The binder covered an arginine-rich surface of a bacterial DUF488 domain-containing protein, made up of a long loop and the helices beside it. The starting design, an 88-residue minibinder, met this surface with its second and fourth helices and the loop leading into the fourth. All structures and binding outcomes described here were predicted by computer, not measured.

Target sequence: MTLRVVTIGVYGFDEESFLRTLREADVELLLDVRQRRGVRGPEYAWANSRRLQAALAEAGIAYEHHPELSPTTELRRLQYAEDDRQGVGKRNRRVLAGEYARRYTAEILGSADLAPIRSALPRGAALFCVERDPEACHRSLIAERLHVQVEHLRP

Starting binder sequence: MSEKNLKLVEKLYEKIKEMAKKAGVSENDLEVVFEDFVELVELLGSKNVEKALEELEEILKKYFKKIKGSDFDHQPLLDELEERMKGQ

Folding the sequences together gives this model.
Amino acid sequence: MTLRVVTIGVYGFDEESFLRTLREADVELLLDVRQRRGVRGPEYAWANSRRLQAALAEAGIAYEHHPELSPTTELRRLQYAEDDRQGVGKRNRRVLAGEYARRYTAEILGSADLAPIRSALPRGAALFCVERDPEACHRSLIAERLHVQVEHLRP
Amino acid sequence: MSEKNLKLVEKLYEKIKEMAKKAGVSENDLEVVFEDFVELVELLGSKNVEKALEELEEILKKYFKKIKGSDFDHQPLLDELEERMKGQ
């Protein structure tokens, strides 16, 4: 049996399609790697921490918040500066800044213990953050570090 | 967070609601600010929640003066608050 990790974001989903996509991928555990768990916009209120946890519990999906895997405020500001140079916002970001990816990998993943996450993979675990594209999100860097098969769920 | 501190949070939220509405900030987006504020305060282990709320109010009023409705983004607001709280 080949281990896999799933990834999923917020943008492009609504609550129904998000939960259906998780169910169809056999996800039983959502690993929330967001630093801050609020998402602005009424259309994404379902992804705010308390509402998301209630919806997951109703669907029988376990939830864990892993802020130790979230980017620091300093790293997020590096990405914001690159977004500004590119003339894009977070919702339209297609790739991470190279310096962000390098520093996140060295500083956050370099000190991280991923063994608990690897141990959860056989039950069906998904790395969760906000960005539409996994290439624009630290979830893809975590997934690469796990050295397993990666399934990116897209809206 | 204690009952006393939660009541202080609710008091500021109610105080600020009309100003947020006039600035075009949705109730959801204001709720996100306060939910993330509580998490930030707990993460930093802040002992003086009343002071943190005074900082939040000052920052909120500043941002409401500068926004054009749908331009509101809670992330830079909370980044500024975090910076102020760490510098105390």

The target's loop ran from Gln35 to Pro42, with Arg50 and Arg51 on one nearby helix and Thr73, Arg76 and Arg77 on another. Every replacement was made in the binder, and each mutant was compared with the current lead, initially the starting design.

## Positions 79 and 83

The first mutant had leucine in place of Asp79 and tyrosine in place of Glu83. Asp79 had formed salt bridges with the target's Arg36 and Arg76 and rested against its Thr73, while Glu83 paired with its Arg77. Predicted affinity was far lower, and no reliable binding pose emerged. Removing two negative charges probably left these arginines without partners.

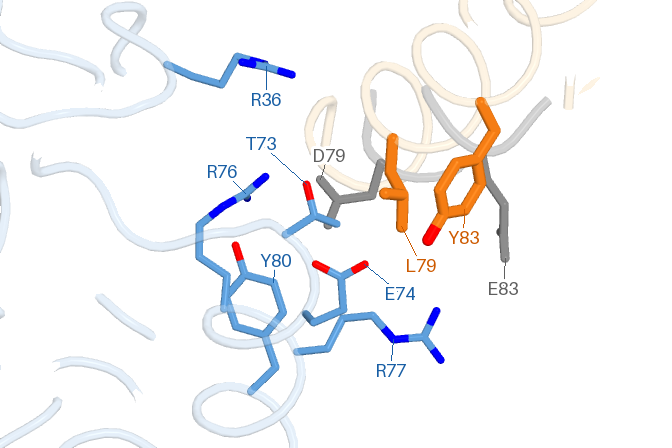
Leu79 and Tyr83 near target Arg36, Arg76 and Arg77, with old side chains gray, new ones orange and target residues blue. Throughout, dashed lines are the polar contacts of just the one model drawn; a bond that most other predictions lack is treated as absent in the text.

## Positions 29 and 78

Glutamate went in place of Asp29, which lay against target Arg40 and hydrogen-bonded to the backbone of target Gly41. Tyrosine went in place of Leu78, a packing partner of target Arg36. The mutant was predicted to bind much more weakly and could not be placed with confidence. Either larger side chain may have crowded the target's loop.

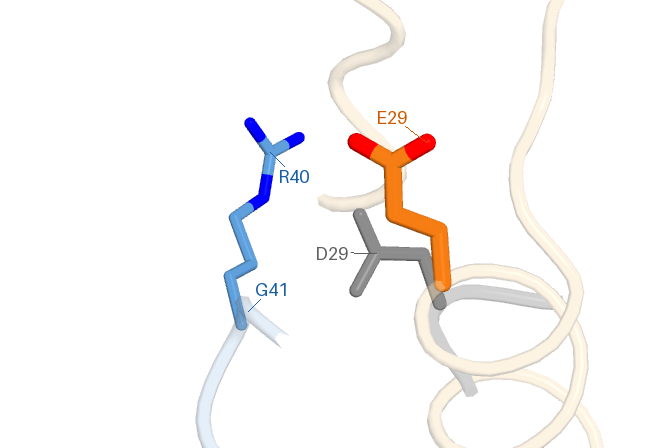
Glutamate in place of Asp29, beside target Arg40 and Gly41.

## Position 82

Aspartate was tried in place of Glu82, which made a salt bridge to target Arg36 and a hydrogen bond to target Thr73. The result was a poorer predicted binder. The salt bridge survived, but the bond to Thr73 disappeared, as did hydrogen bonds from binder Asn28 and Gln75. With charge unchanged, the shorter reach was the likely cause.

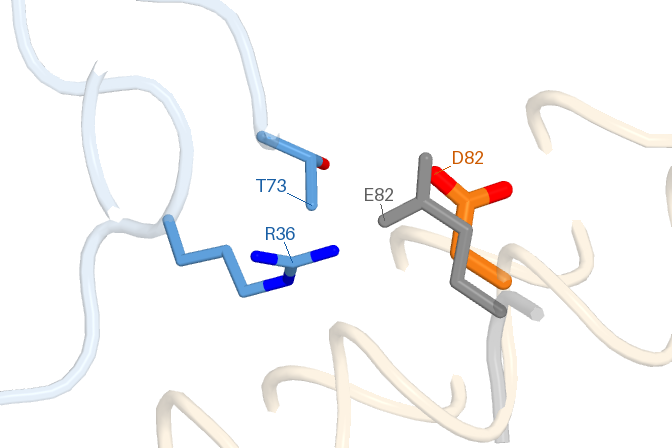
Aspartate in place of Glu82, with target Arg36 and Thr73.

## Positions 36, 74 and 79

This mutant carried isoleucine in place of Asp36, phenylalanine in place of His74 and glutamate in place of Asp79. The first two had hydrogen-bonded to the backbone of target Gly38, and Asp79 had bridged target Arg36 and Arg76. It was predicted to bind far worse, with no dependable pose. Neither hydrophobic side chain could make those hydrogen bonds, although the longer acid may also have fitted badly.

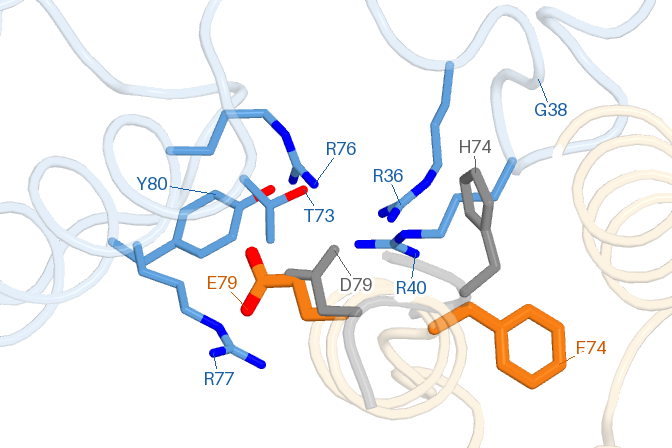
Glu79 and Phe74 laid onto the earlier pose, near target Arg36, Gly38 and Arg76.

## Positions 32, 36 and 78

Leucine in place of Val32 came with asparagine in place of Asp36 and glutamate in place of Leu78. Val32 and Asp36 had contacted target Gly38, and Leu78 had leaned on target Arg36. Predicted affinity was much lower, and the model found no convincing complex. Extra bulk against the glycine or lost hydrophobic packing could have been responsible, but the effects could not be separated.

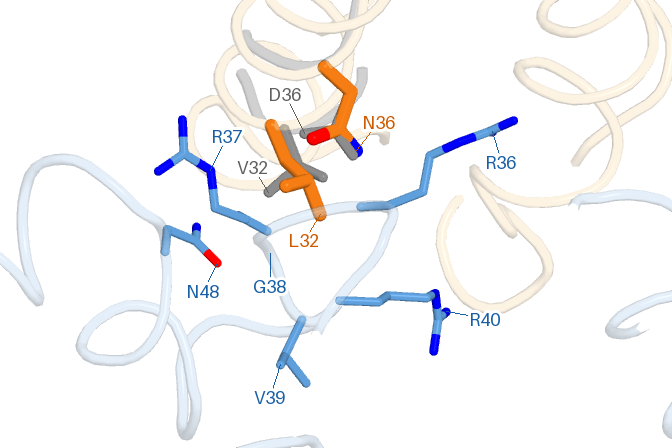
Leu32 and Asn36 of the binder along the target's loop from Arg36 to Arg40.

## Positions 37 and 64

Lysine was put in place of Phe37 and leucine in place of Phe64, neither of which had lasting contact with the target. The mutant was expected to be a weaker binder. The new residues also stayed clear of the target, yet binder Asp36 lost its bond to target Gly38. The phenylalanines may have supported the binder's own fold.

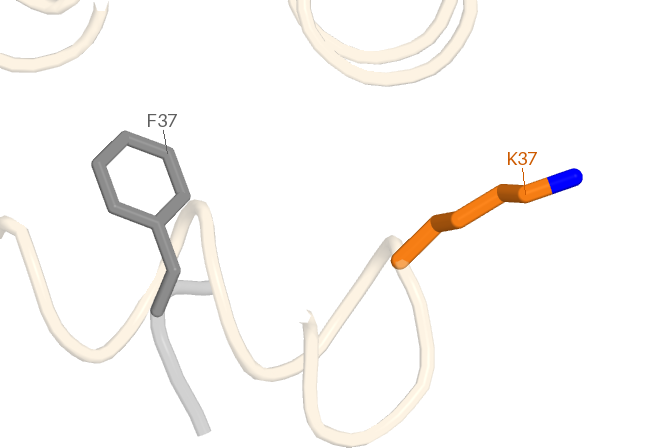
Lysine in place of Phe37, with the old binder laid onto the new pose and no target residue close enough to draw.

## Position 43

Arginine went in place of Leu43, a second-helix residue with no consistent target contact. This mutant was predicted to bind more tightly and became the current lead. Arg43 packed against target Gln35, though it also brought positive charge close to target Arg36. The added contact from its long side chain perhaps outweighed that repulsion.

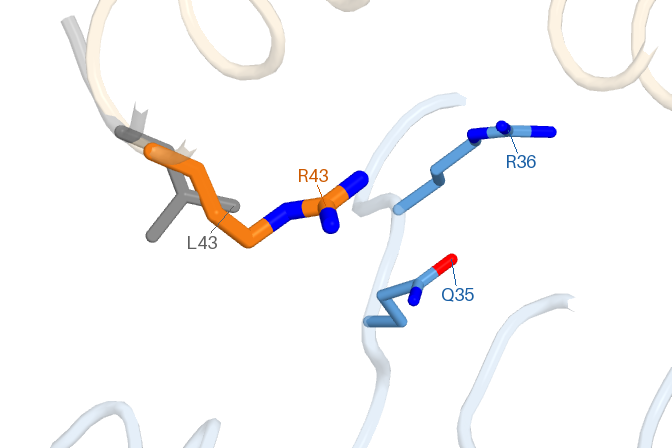
Arginine in place of Leu43, beside target Gln35 and Arg36.

## Positions 72 and 80

The next mutant had leucine in place of Phe72, whose backbone hydrogen-bonded to target Arg40, and aspartate in place of Glu80, which only grazed target Arg77. Predicted affinity was lower. Leu72 scarcely reached Arg40, Asp80 made no lasting contact, and binder His74 and Gln75 lost hydrogen bonds. A new salt bridge from binder Asp71 to Arg40 apparently did not compensate. The aromatic ring may have helped position the binder's loop.

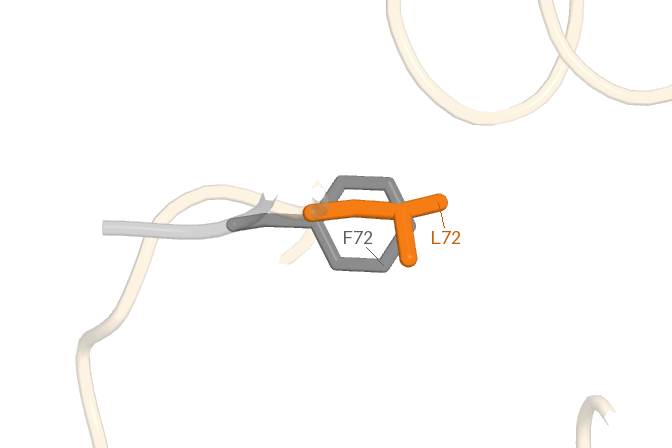
Leucine in place of Phe72, with no target residue close enough to draw.

## Position 35

Aspartate was tested in place of Glu35, which in the current lead merely brushed target Asn48. Predicted affinity was essentially unchanged, and the replacement was not kept. Asp35 formed a salt bridge with target Arg50, so a new ion pair did not by itself bring a gain.

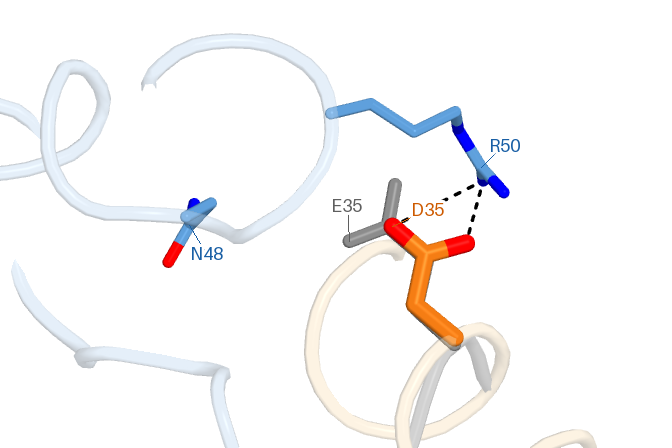
Aspartate in place of Glu35, near target Asn48 and Arg50.

## Positions 73 and 80

Lysine in place of Asp73 was combined with tryptophan in place of Glu80. The two acids had only lightly touched target Arg40 and Arg77, respectively. This was a far poorer predicted binder, lacking any trustworthy pose. Even marginal acids may have helped attract so positive a surface, and lysine would be expected to repel it.

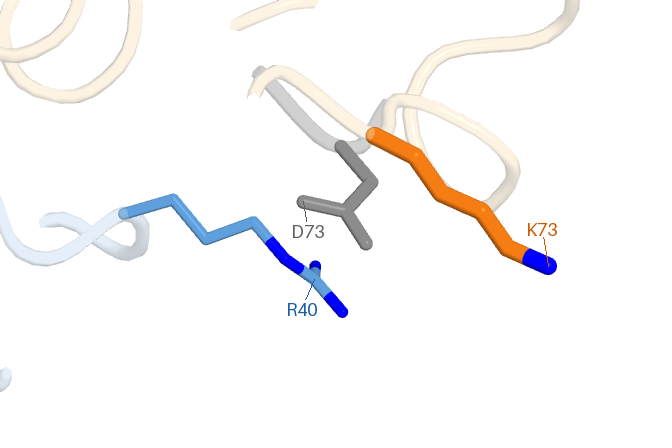
Lysine in place of Asp73, laid onto the earlier pose near target Arg40.

## Positions 35, 36 and 39

Three replacements came together: aspartate in place of Glu35, asparagine in place of Asp36 and aspartate in place of Glu39. Glu35 had skimmed target Asn48, Asp36 had contacted target Arg36 and the Gly38 backbone, and Glu39 had paired with target Arg37. The mutant was expected to be a stronger binder, and all three were carried forward.

Asp35 paired with target Arg50, Asp39 kept the salt bridge, and binder Asn36 moved its hydrogen bond to the backbone of target Arg37. Since Asp35 alone had been neutral, the gain probably involved one or both of the others.

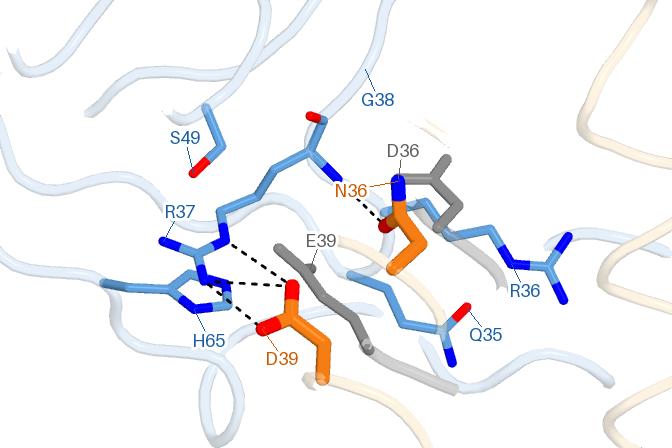
Asn36 and Asp39 of the binder, near target Arg36, Arg37 and Gly38.

## Position 28

Glutamate went in place of Asn28, which sat against target Ala45 and hydrogen-bonded to target Asn48 and Arg51. The mutant was predicted to bind about as well as the current lead, which was retained. Glu28 traded those bonds for packing against target Pro42 as well as Ala45. Elsewhere, new backbone hydrogen bonds and lost salt bridges seemed to cancel out.

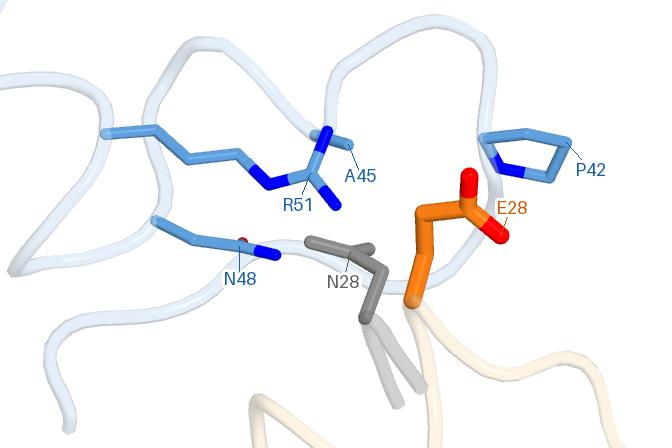
Glutamate in place of Asn28, among target Pro42, Ala45, Asn48 and Arg51.

## Positions 73 and 79

Leucine was introduced in place of both Asp73, by then paired with target Arg40, and Asp79, the partner of target Arg36 and Arg76. The mutant was predicted to bind far more weakly. Both leucines made only glancing contact with the arginines. The second helix gained hydrogen bonds to the target's backbone, but these apparently could not make up for the missing salt bridges.

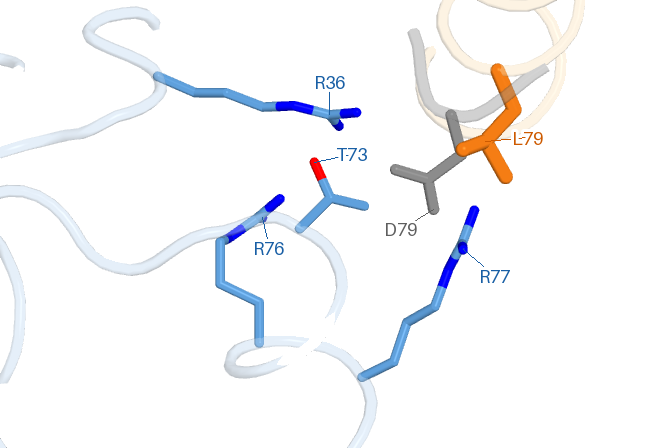
Leucine in place of Asp79, near target Arg36, Arg76 and Arg77.

## Positions 35, 39 and 43

This mutant had glutamate in place of Asp35 and of Asp39, and leucine in place of Arg43. The aspartates had paired with target Arg50 and Arg37, and Arg43 had rested on target Gln35. It was predicted to bind worse. Both glutamates kept their salt bridges, whereas Leu43 lost touch with the target. That loss was a plausible cause, given the earlier result for arginine alone, though the other replacements may have contributed.

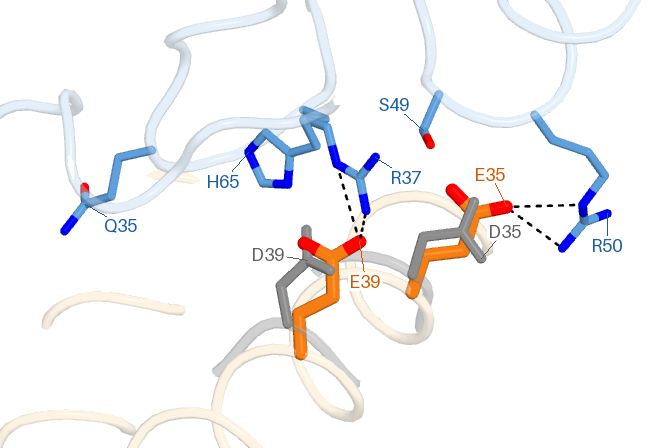
Glu35 and Glu39 of the binder, near target Arg37 and Arg50.

## Positions 79 and 82

Lysine went in place of Asp79 and tyrosine in place of Glu82. Both acids had paired with target Arg36, while Asp79 also reached target Arg76 and Glu82 bonded to target Thr73. Predicted affinity was far lower, and no credible pose remained. Arg36 was deprived of both counter-charges and offered a positive one, which probably made this patch repulsive.

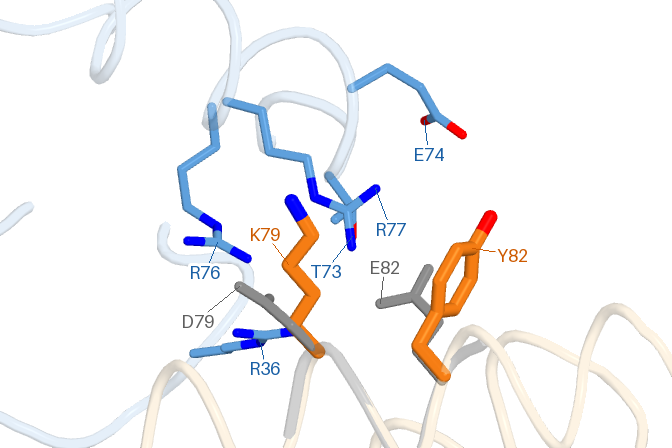
Lys79 and Tyr82 laid onto the earlier pose, near target Arg36, Thr73 and Arg76.

## Positions 28 and 35

Glutamate was put in place of both Asn28, which contacted target Ala45, Asn48 and Arg51, and Asp35, which paired with target Arg50. The mutant was a better predicted binder and became the current lead. Glu28 lay against target Pro42 and Ala45. Glu35 kept the salt bridge, packed along Arg50 and hydrogen-bonded to the backbone of target Ser49. Glu28 alone had been neutral, so the longer reach of Glu35 probably helped, perhaps only in this combination.

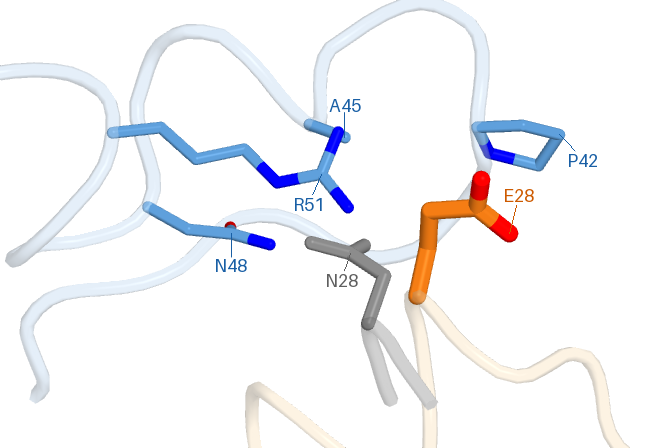
Glutamate in place of Asn28, beside target Pro42 and Ala45.

## The design and its target

That last mutant was the best overall, with a confidently modelled interface and far higher predicted affinity than the starting design. It differed from the start at Glu28, Asn36, Asp39 and Arg43, position 35 having returned to glutamate.

Final binder sequence: MSEKNLKLVEKLYEKIKEMAKKAGVSEEDLEVVFENFVDLVERLGSKNVEKALEELEEILKKYFKKIKGSDFDHQPLLDELEERMKGQ

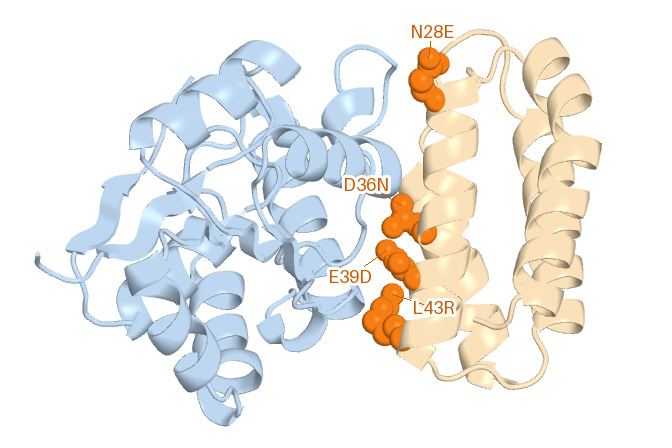
The final complex, with the target pale blue, the binder pale orange and side chains that differ from the start as orange spheres.

Above all, the predictions favored acids facing the target's arginines. On the binder's fourth helix, Asp79, Glu82 and Glu83 engaged target Arg36, Arg76 and Arg77, and position 82 did better with glutamate, which also reached target Thr73. Binder Glu31, Glu35, Asp39 and Asp73 paired with target Arg51, Arg50, Arg37 and Arg40, respectively.

Along the target's loop, the favored design offered hydrogen bonds from Asp29, Asn36, Gln75 and the Phe72 backbone, and close packing from Glu28, Val32 and Leu78. A positive charge was favored at position 43, where arginine reached target Gln35.

The predictions argued against hydrophobic or positive side chains in place of the acids at 73, 79, 82 and 83, added bulk against the target's loop, and loss of the binder's phenylalanines. These warnings came from combined replacements, so they applied more firmly to the pattern than to any single position.